The target was a Rieske domain-containing protein from Bacteroidota.

Target sequence: MLIKIANSPEEINFNGEGIALVTLAGKQICIIRNGDNYYACSATCPHASGDLAKGYIDVLGNIVCPVHQYKFNLKNGRHTGGEPYFLKTYQVQNQKDGIFLII

Starting minibinder sequence: SKLYLRLLRKVKRGLRWLRRNGYYDSPPGKFARQVIARAARMARKGASDRKIREYLAFALRRVQRDMEELAELRAA

Here is the predicted structure of the unmutated complex.
Amino acid sequence: MLIKIANSPEEINFNGEGIALVTLAGKQICIIRNGDNYYACSATCPHASGDLAKGYIDVLGNIVCPVHQYKFNLKNGRHTGGEPYFLKTYQVQNQKDGIFLII
Amino acid sequence: SKLYLRLLRKVKRGLRWLRRNGYYDSPPGKFARQVIARAARMARKGASDRKIREYLAFALRRVQRDMEELAELRAA
Repeated sequence: MLIKIANSPEEINFNGEGIALVTLAGKQICIIRNGDNYYACSATCPHASGDLAKGYIDVLGNIVCPVHQYKFNLKNGRHTGGEPYFLKTYQVQNQKDGIFLII
Repeated sequence: SKLYLRLLRKVKRGLRWLRRNGYYDSPPGKFARQVIARAARMARKGASDRKIREYLAFALRRVQRDMEELAELRAA
């Protein structure tokens, strides 16, 4: 399902880490801007249910949970240390007519 | 009053460091540039000084963290 979430990047309420929390189809989803790329993931950390919207993005482009500092690759959802935790990710499309999320 | 300009100058100083060290077009450099552009947009749209300062204070944390992590990588 394709959902338009904004007409432009400026309409997305990114916090000071470049993370925005949205609720779509009953799901809480983090939208992330890093460089010229957009990512999306579940707002709930798969390790201990920490709030990823309160986390940060490291210099390697991983989202870091604020509870136990678990890091997840935003491209594939894998824990960077190899533990079997998987973060649900969603595809973001940045088009001239808007920003779209595939859920 | 435009107290947010003090924080904006700190972000711009961070961007200058990132540029001098080759990171202007990297994700850390692009983030700092995007922060500056958003602060300008907030001001043009009439956002309060406090709201702009809150955003910039939060964003400056990431700009400074990026610089620290990059500096550590270069020293290793």

All structures and outcomes here were computational predictions, assessed at the binding interface, and none was measured.

The first candidate put tyrosine in place of the binder's Phe31, an edit predicted to hurt binding. Phe31, in the second helix, had packed against Glu17 in a target loop. With tyrosine, the complex could not be modelled reliably, perhaps because the added hydroxyl made the ring too long for the site. The starting design remained the incumbent.

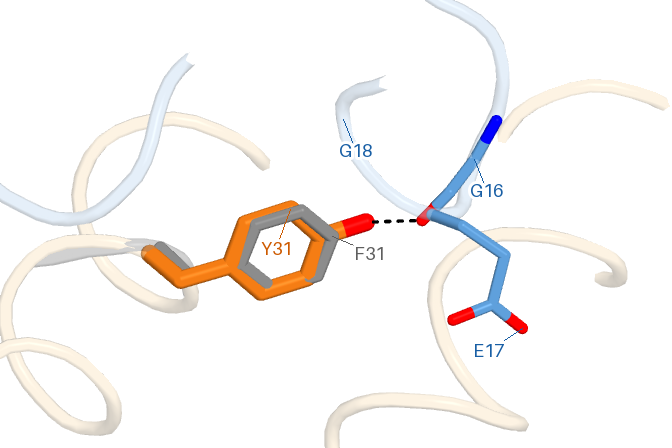
Tyrosine in place of binder Phe31 near target Gly16, Glu17 and Gly18, with the old side chain gray, the new one orange and target residues blue. Dashes in these pictures mark polar contacts in a single prediction; the text follows the consensus of the predictions, so the two can differ.

With tyrosine in place of Phe31 and phenylalanine in place of Tyr55, predicted affinity was lower than the incumbent's. Tyr55, in the binder's third helix, had rested on target Gly16. The pose was again uncertain, and since Tyr31 alone had done the same, little could be learned about removing the hydroxyl at position 55.

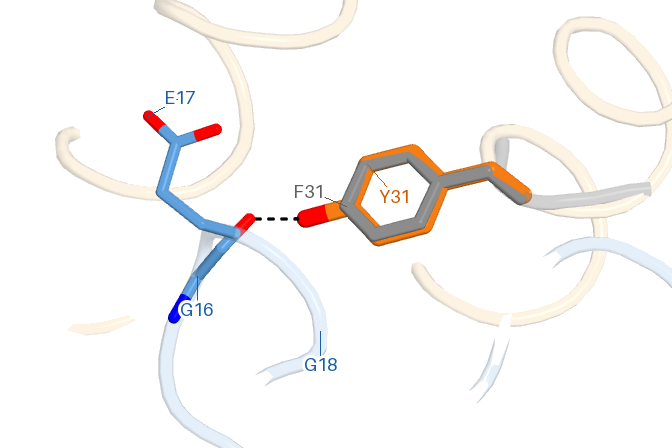
Tyrosine in place of binder Phe31, beside target Gly16, Glu17 and Gly18.

The outcome of leucine in place of the binder's Gln34 was no real change in predicted binding. This second-helix glutamine had packed on target Arg33 and hydrogen-bonded to the backbone of target Gly35. Leucine kept the packing without the bond, while binder Arg62 lost touch with target Ile57. The hydrogen bond therefore looked dispensable, though the incumbent stood.

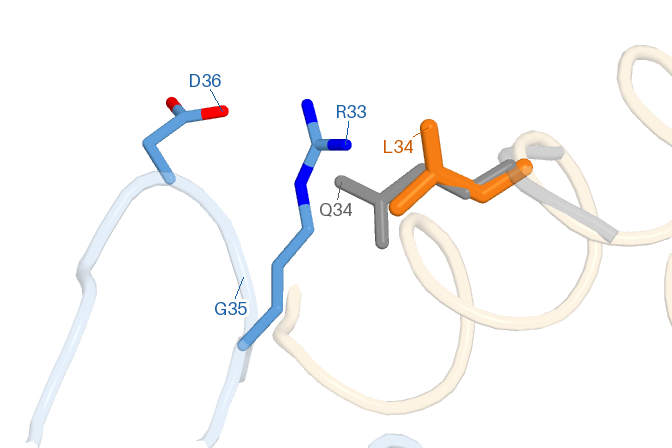
Leucine in place of binder Gln34, with target Arg33, Gly35 and Asp36.

Valine in place of Phe31, together with methionine in place of Arg62, appeared in the prediction to hurt binding badly. From the binder's third helix, Arg62 had packed on target Glu17 and Ile57 and hydrogen-bonded to target Asn34 and the Glu17 backbone. Methionine could not donate such bonds, and valine had less reach than phenylalanine. No dependable pose emerged, and either edit could have been responsible.

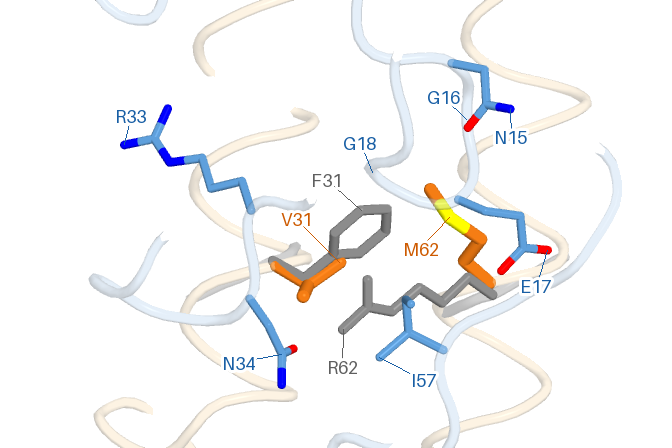
Methionine in place of binder Arg62 and valine in place of Phe31, laid onto the earlier pose near target Glu17, Asn34 and Ile57.

A candidate with valine in place of Gln34 had lower computed affinity than the incumbent. Valine made no bond to target Gly35 and only grazed target Arg33. As leucine had been tolerated, the likely problem was a side chain too short to reach Arg33, possibly compounded by valine's poorer fit in a helix.

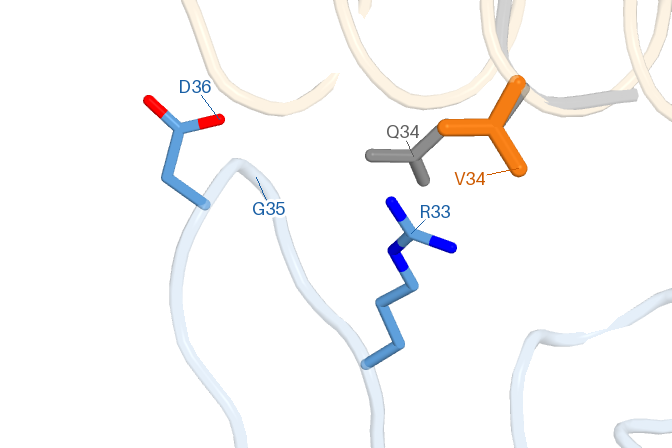
Valine in place of binder Gln34, with target Arg33, Gly35 and Asp36.

The outcome of histidine in place of Phe31 was a large predicted gain in binding. Where phenylalanine had leaned on target Glu17, histidine hydrogen-bonded to the backbone of target Gly16. Binder Arg38 also gained a bond to the backbone of target Ile12, and binder Tyr55 came to pack on target Asn15. A compact ring with polar nitrogens probably suited this loop's exposed backbone, whereas tyrosine had carried its polar group farther out. This candidate became the incumbent.

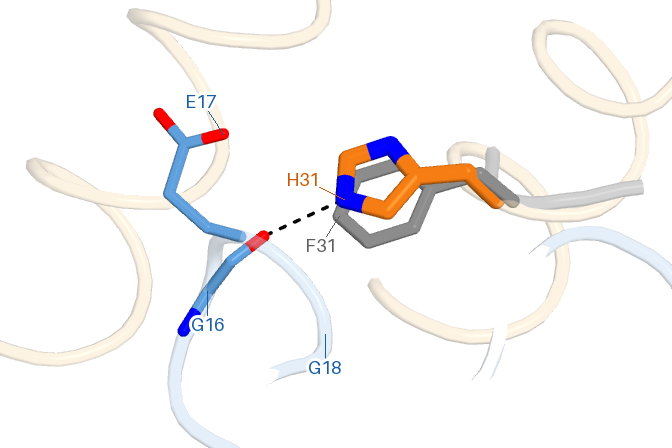
Histidine in place of binder Phe31, beside target Gly16, Glu17 and Gly18.

Glutamine in place of the binder's Glu69 seemed not to matter for predicted binding. Both residues, late in the third helix, packed on target Val59 and hydrogen-bonded to its backbone. These contacts apparently did not require a charge. The edit was not kept.

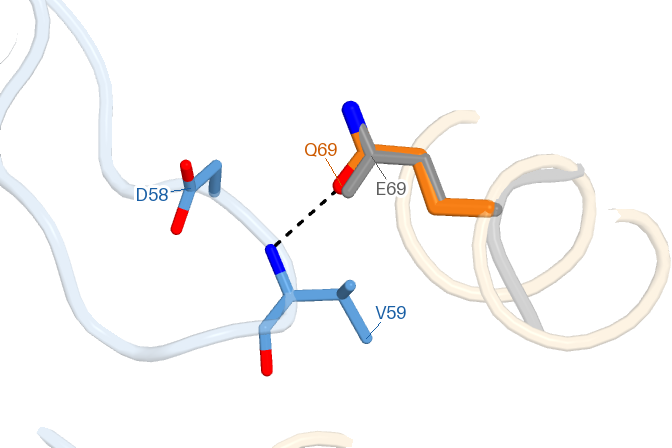
Glutamine in place of binder Glu69, near target Asp58 and Val59.

With proline in place of Ala59 and isoleucine in place of Leu70, both in the binder's third helix, modelled affinity was far below the incumbent's. Proline still sat on target Gly16, but isoleucine hardly reached target Val59, which leucine had packed against. Binder Pro27 and Asp66 gained packing on target Gly35 and Val59, respectively. However, binder His31 and Arg38 lost their bonds to the target loop, and binder Gln34 left Arg33. Proline may have distorted the helix, although the edits were not separated.

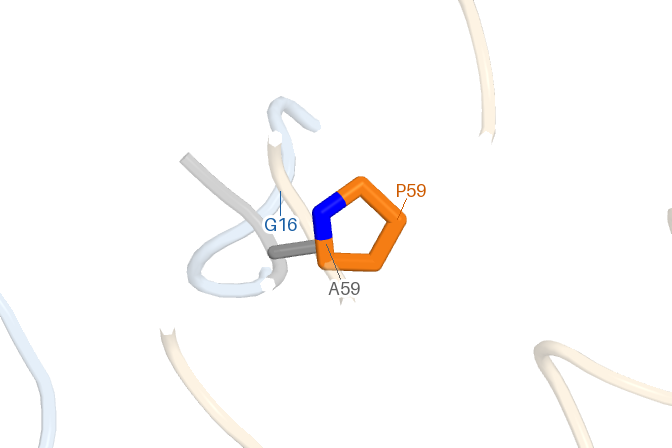
Proline in place of binder Ala59, next to target Gly16.

The outcome of leucine in place of Ala59 and histidine in place of Arg62 was a large loss of predicted binding. The binder could no longer be placed with confidence. Leucine plausibly crowded target Gly16, and histidine may have been too short to span target Glu17, Asn34 and Ile57 as arginine had.

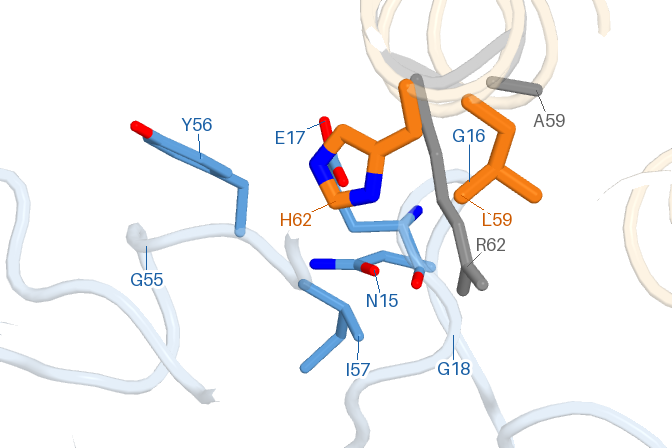
Histidine in place of binder Arg62 and leucine in place of Ala59, laid onto the earlier pose near target Gly16, Glu17 and Ile57.

Arginine in place of the binder's Ala59, on its own, was predicted to hurt binding severely. It kept the contact with target Gly16 and added a hydrogen bond to the backbone of target Phe14, and new packing appeared at binder Pro27, Asp66 and Glu69. Yet His31 lost its bond to Gly16, and binder Gln34 let go of target Arg33 and Gly35. Alanine's small size probably allowed a close approach that the new contacts could not replace.

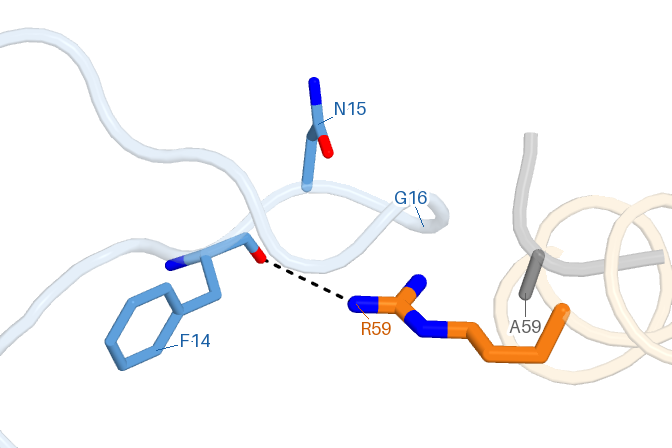
Arginine in place of binder Ala59, with target Phe14, Asn15 and Gly16.

For isoleucine in place of the binder's Arg65, expected affinity was much lower than the incumbent's. This third-helix arginine had formed a salt bridge with target Glu17, packed on target Tyr56 and hydrogen-bonded to the backbone of target Ile57. Isoleucine left the pose unresolved, suggesting that a short hydrocarbon could not stand in for a long, positively charged donor.

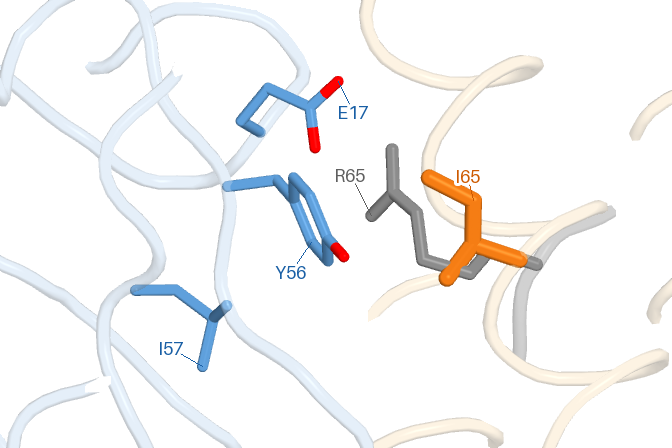
Isoleucine in place of binder Arg65, near target Glu17, Tyr56 and Ile57.

The outcome of asparagine in place of Asp66, with glutamine in place of Glu69, was a predicted gain in binding. The contacts did not explain it: binder residue 66, in the third helix, still only brushed target Asp58 and Val59, and residue 69 held Val59 as before. Since Gln69 alone had made little difference, the gain pointed to Asn66 or to the pair, perhaps through less repulsion from target Asp58. Both edits entered the incumbent.

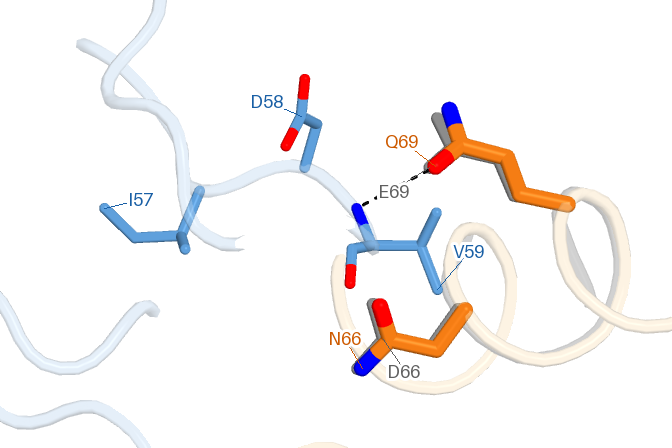
Glutamine in place of binder Glu69 and asparagine in place of Asp66, with target Ile57, Asp58 and Val59.

Glutamate in place of Lys30, combined with histidine in place of Ala59, seemed to do great harm to modelled binding. Lys30, in the binder's second helix, had packed on target Gly35 and Asp36 and formed a salt bridge with the latter. No trustworthy pose was found. Reversed charge beside Asp36 and extra bulk against target Gly16 were both plausible causes.

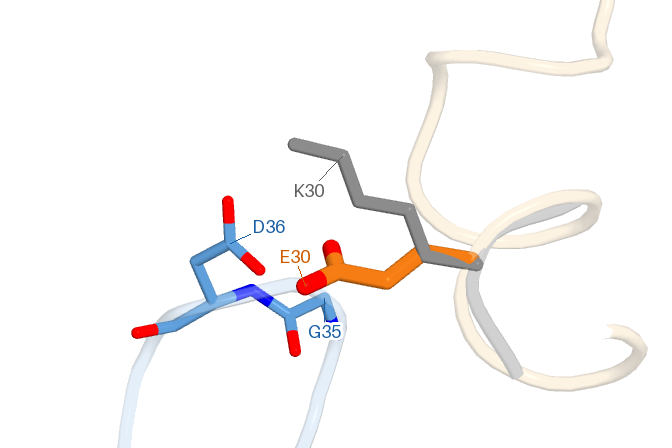
Glutamate in place of binder Lys30, laid onto the earlier pose beside target Gly35 and Asp36.

With glutamate in place of the binder's Asn66, computed affinity fell far below the incumbent's. Asparagine had lightly touched target Asp58 and Val59, while glutamate made no lasting contact. So large an effect from so marginal a position fitted the idea that negative charge was unwelcome near Asp58.

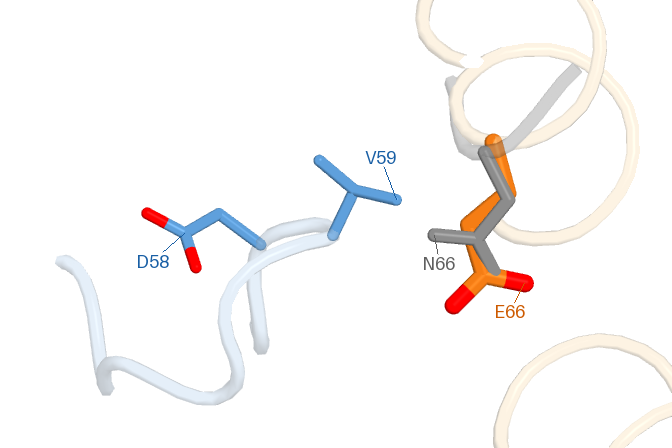
Glutamate in place of binder Asn66, near target Asp58 and Val59.

The outcome of valine in place of Pro27 and histidine in place of Arg65 was a steep predicted loss of binding. Pro27, early in the binder's second helix, had only skimmed target Asn34 and Gly35. The new pose was unreliable. Loss of the salt bridge to target Glu17 was a likely contributor, given the isoleucine result, but valine's share was unknown.

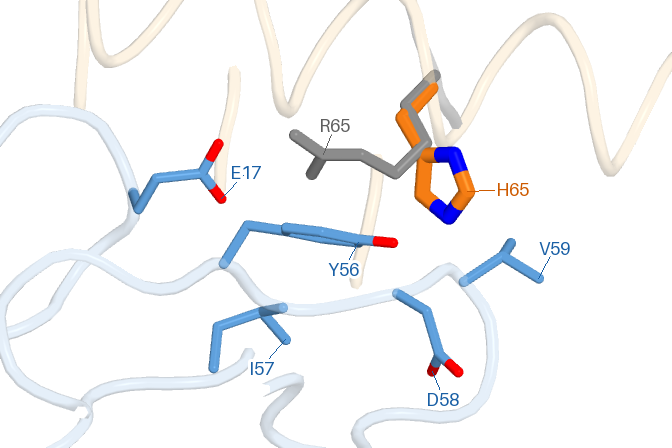
Histidine in place of binder Arg65, laid onto the earlier pose near target Glu17, Tyr56 and Ile57.

Tyrosine in place of Arg65, with tryptophan in place of Asn66, was predicted to hurt binding greatly. The model settled on no clear pose. The pair removed the binder's charged link to target Glu17 and put large rings beside the target strand from Tyr56 to Asp58, and either change might have been enough.

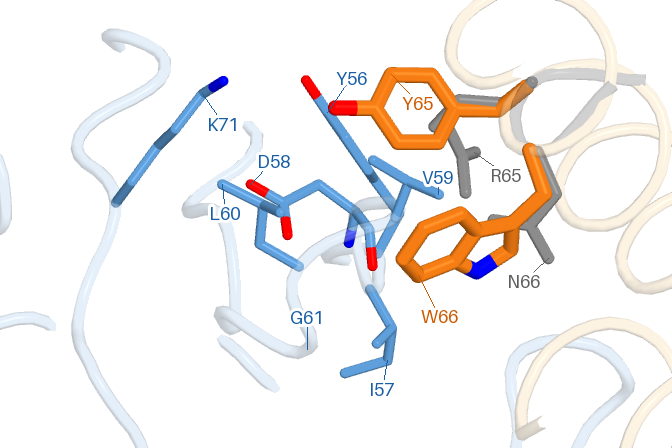
Tyrosine in place of binder Arg65 and tryptophan in place of Asn66, laid onto the earlier pose near target Tyr56, Ile57, Asp58 and Val59.

A candidate with glutamine in place of the binder's Phe58 had higher predicted affinity than the incumbent. This third-helix phenylalanine had packed on target Asn15 and Gly16. Glutamine kept that packing, extended it to target Glu17 and hydrogen-bonded to the Gly16 backbone. As at position 31, the loop seemed to prefer a polar partner to a nonpolar ring. The edit was carried forward.

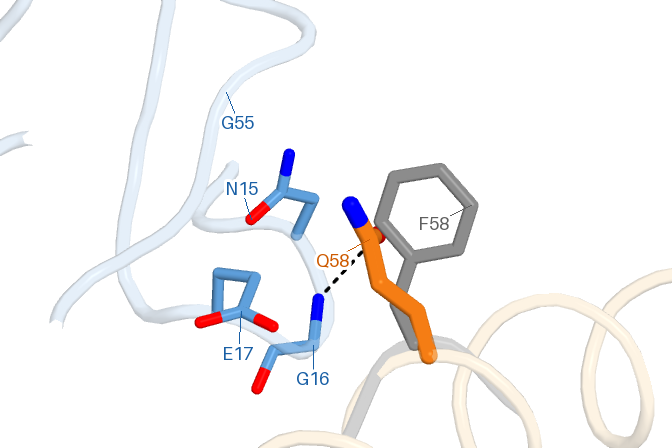
Glutamine in place of binder Phe58, with target Asn15, Gly16 and Glu17.

The outcome of lysine in place of the binder's Gln64 was essentially unchanged predicted binding. Neither residue made steady contact with the target from this third-helix position, so the added charge presumably had no close partner. The incumbent stayed.

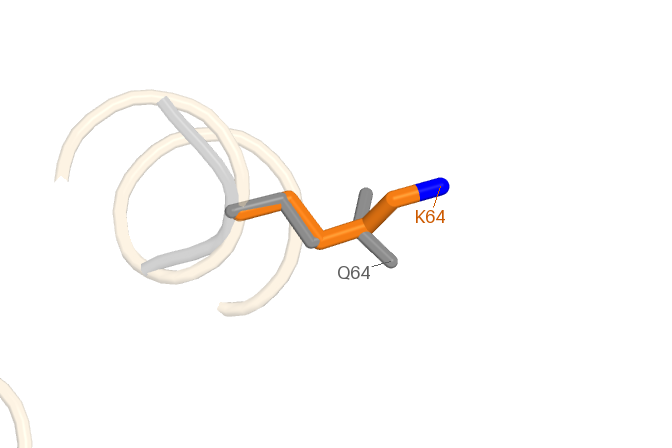
Lysine in place of binder Gln64, with no target residue close enough to be drawn.

Glutamate in place of Ala59, together with glutamine in place of Leu70, appeared to hurt computed binding badly. The binder had no convincing placement. Glutamate brought bulk and charge against target Gly16, while glutamine replaced a hydrophobic partner of target Val59. Their separate effects remained unknown, and neither was kept.

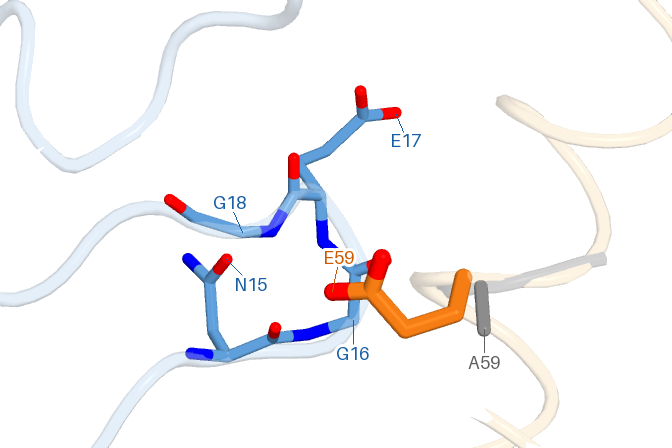
Glutamate in place of binder Ala59, laid onto the earlier pose near target Asn15, Gly16 and Glu17.

The best design overall carried His31, Gln58, Asn66 and Gln69. It had a confidently modelled interface and was predicted to bind far better than the start.

Final sequence: SKLYLRLLRKVKRGLRWLRRNGYYDSPPGKHARQVIARAARMARKGASDRKIREYLAQALRRVQRNMEQLAELRAA

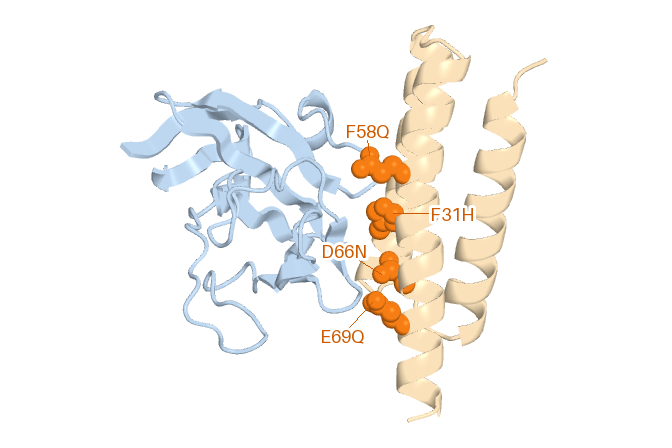
The whole final complex, with the target pale blue, the binder pale orange and side chains that differ from the start as orange spheres.

Above all, the predictions favored polar side chains able to reach the backbone of the target loop around Gly16. Histidine at binder position 31 and glutamine at 58 served this role, supported by Arg38 and Tyr55, while tyrosine at 31 did poorly. Between these contacts, alanine was favored at binder position 59, as every candidate with something larger there fared much worse, though only arginine was tried alone.

Long, positively charged residues were favored at binder positions 62 and 65, linking target Glu17 to the strand around Ile57, with the clearer evidence for Arg65. Binder position 34 needed enough length to pack on target Arg33, which glutamine or leucine supplied. Binder Lys30 against target Asp36 and binder Leu70 against target Val59 looked worth keeping, although neither was edited alone. Near target Asp58, the predictions favored neutral amides, chiefly at binder position 66. They argued against an acid at 66, bulk at 59, a short branched residue at 34 and giving up either third-helix arginine at 62 or 65.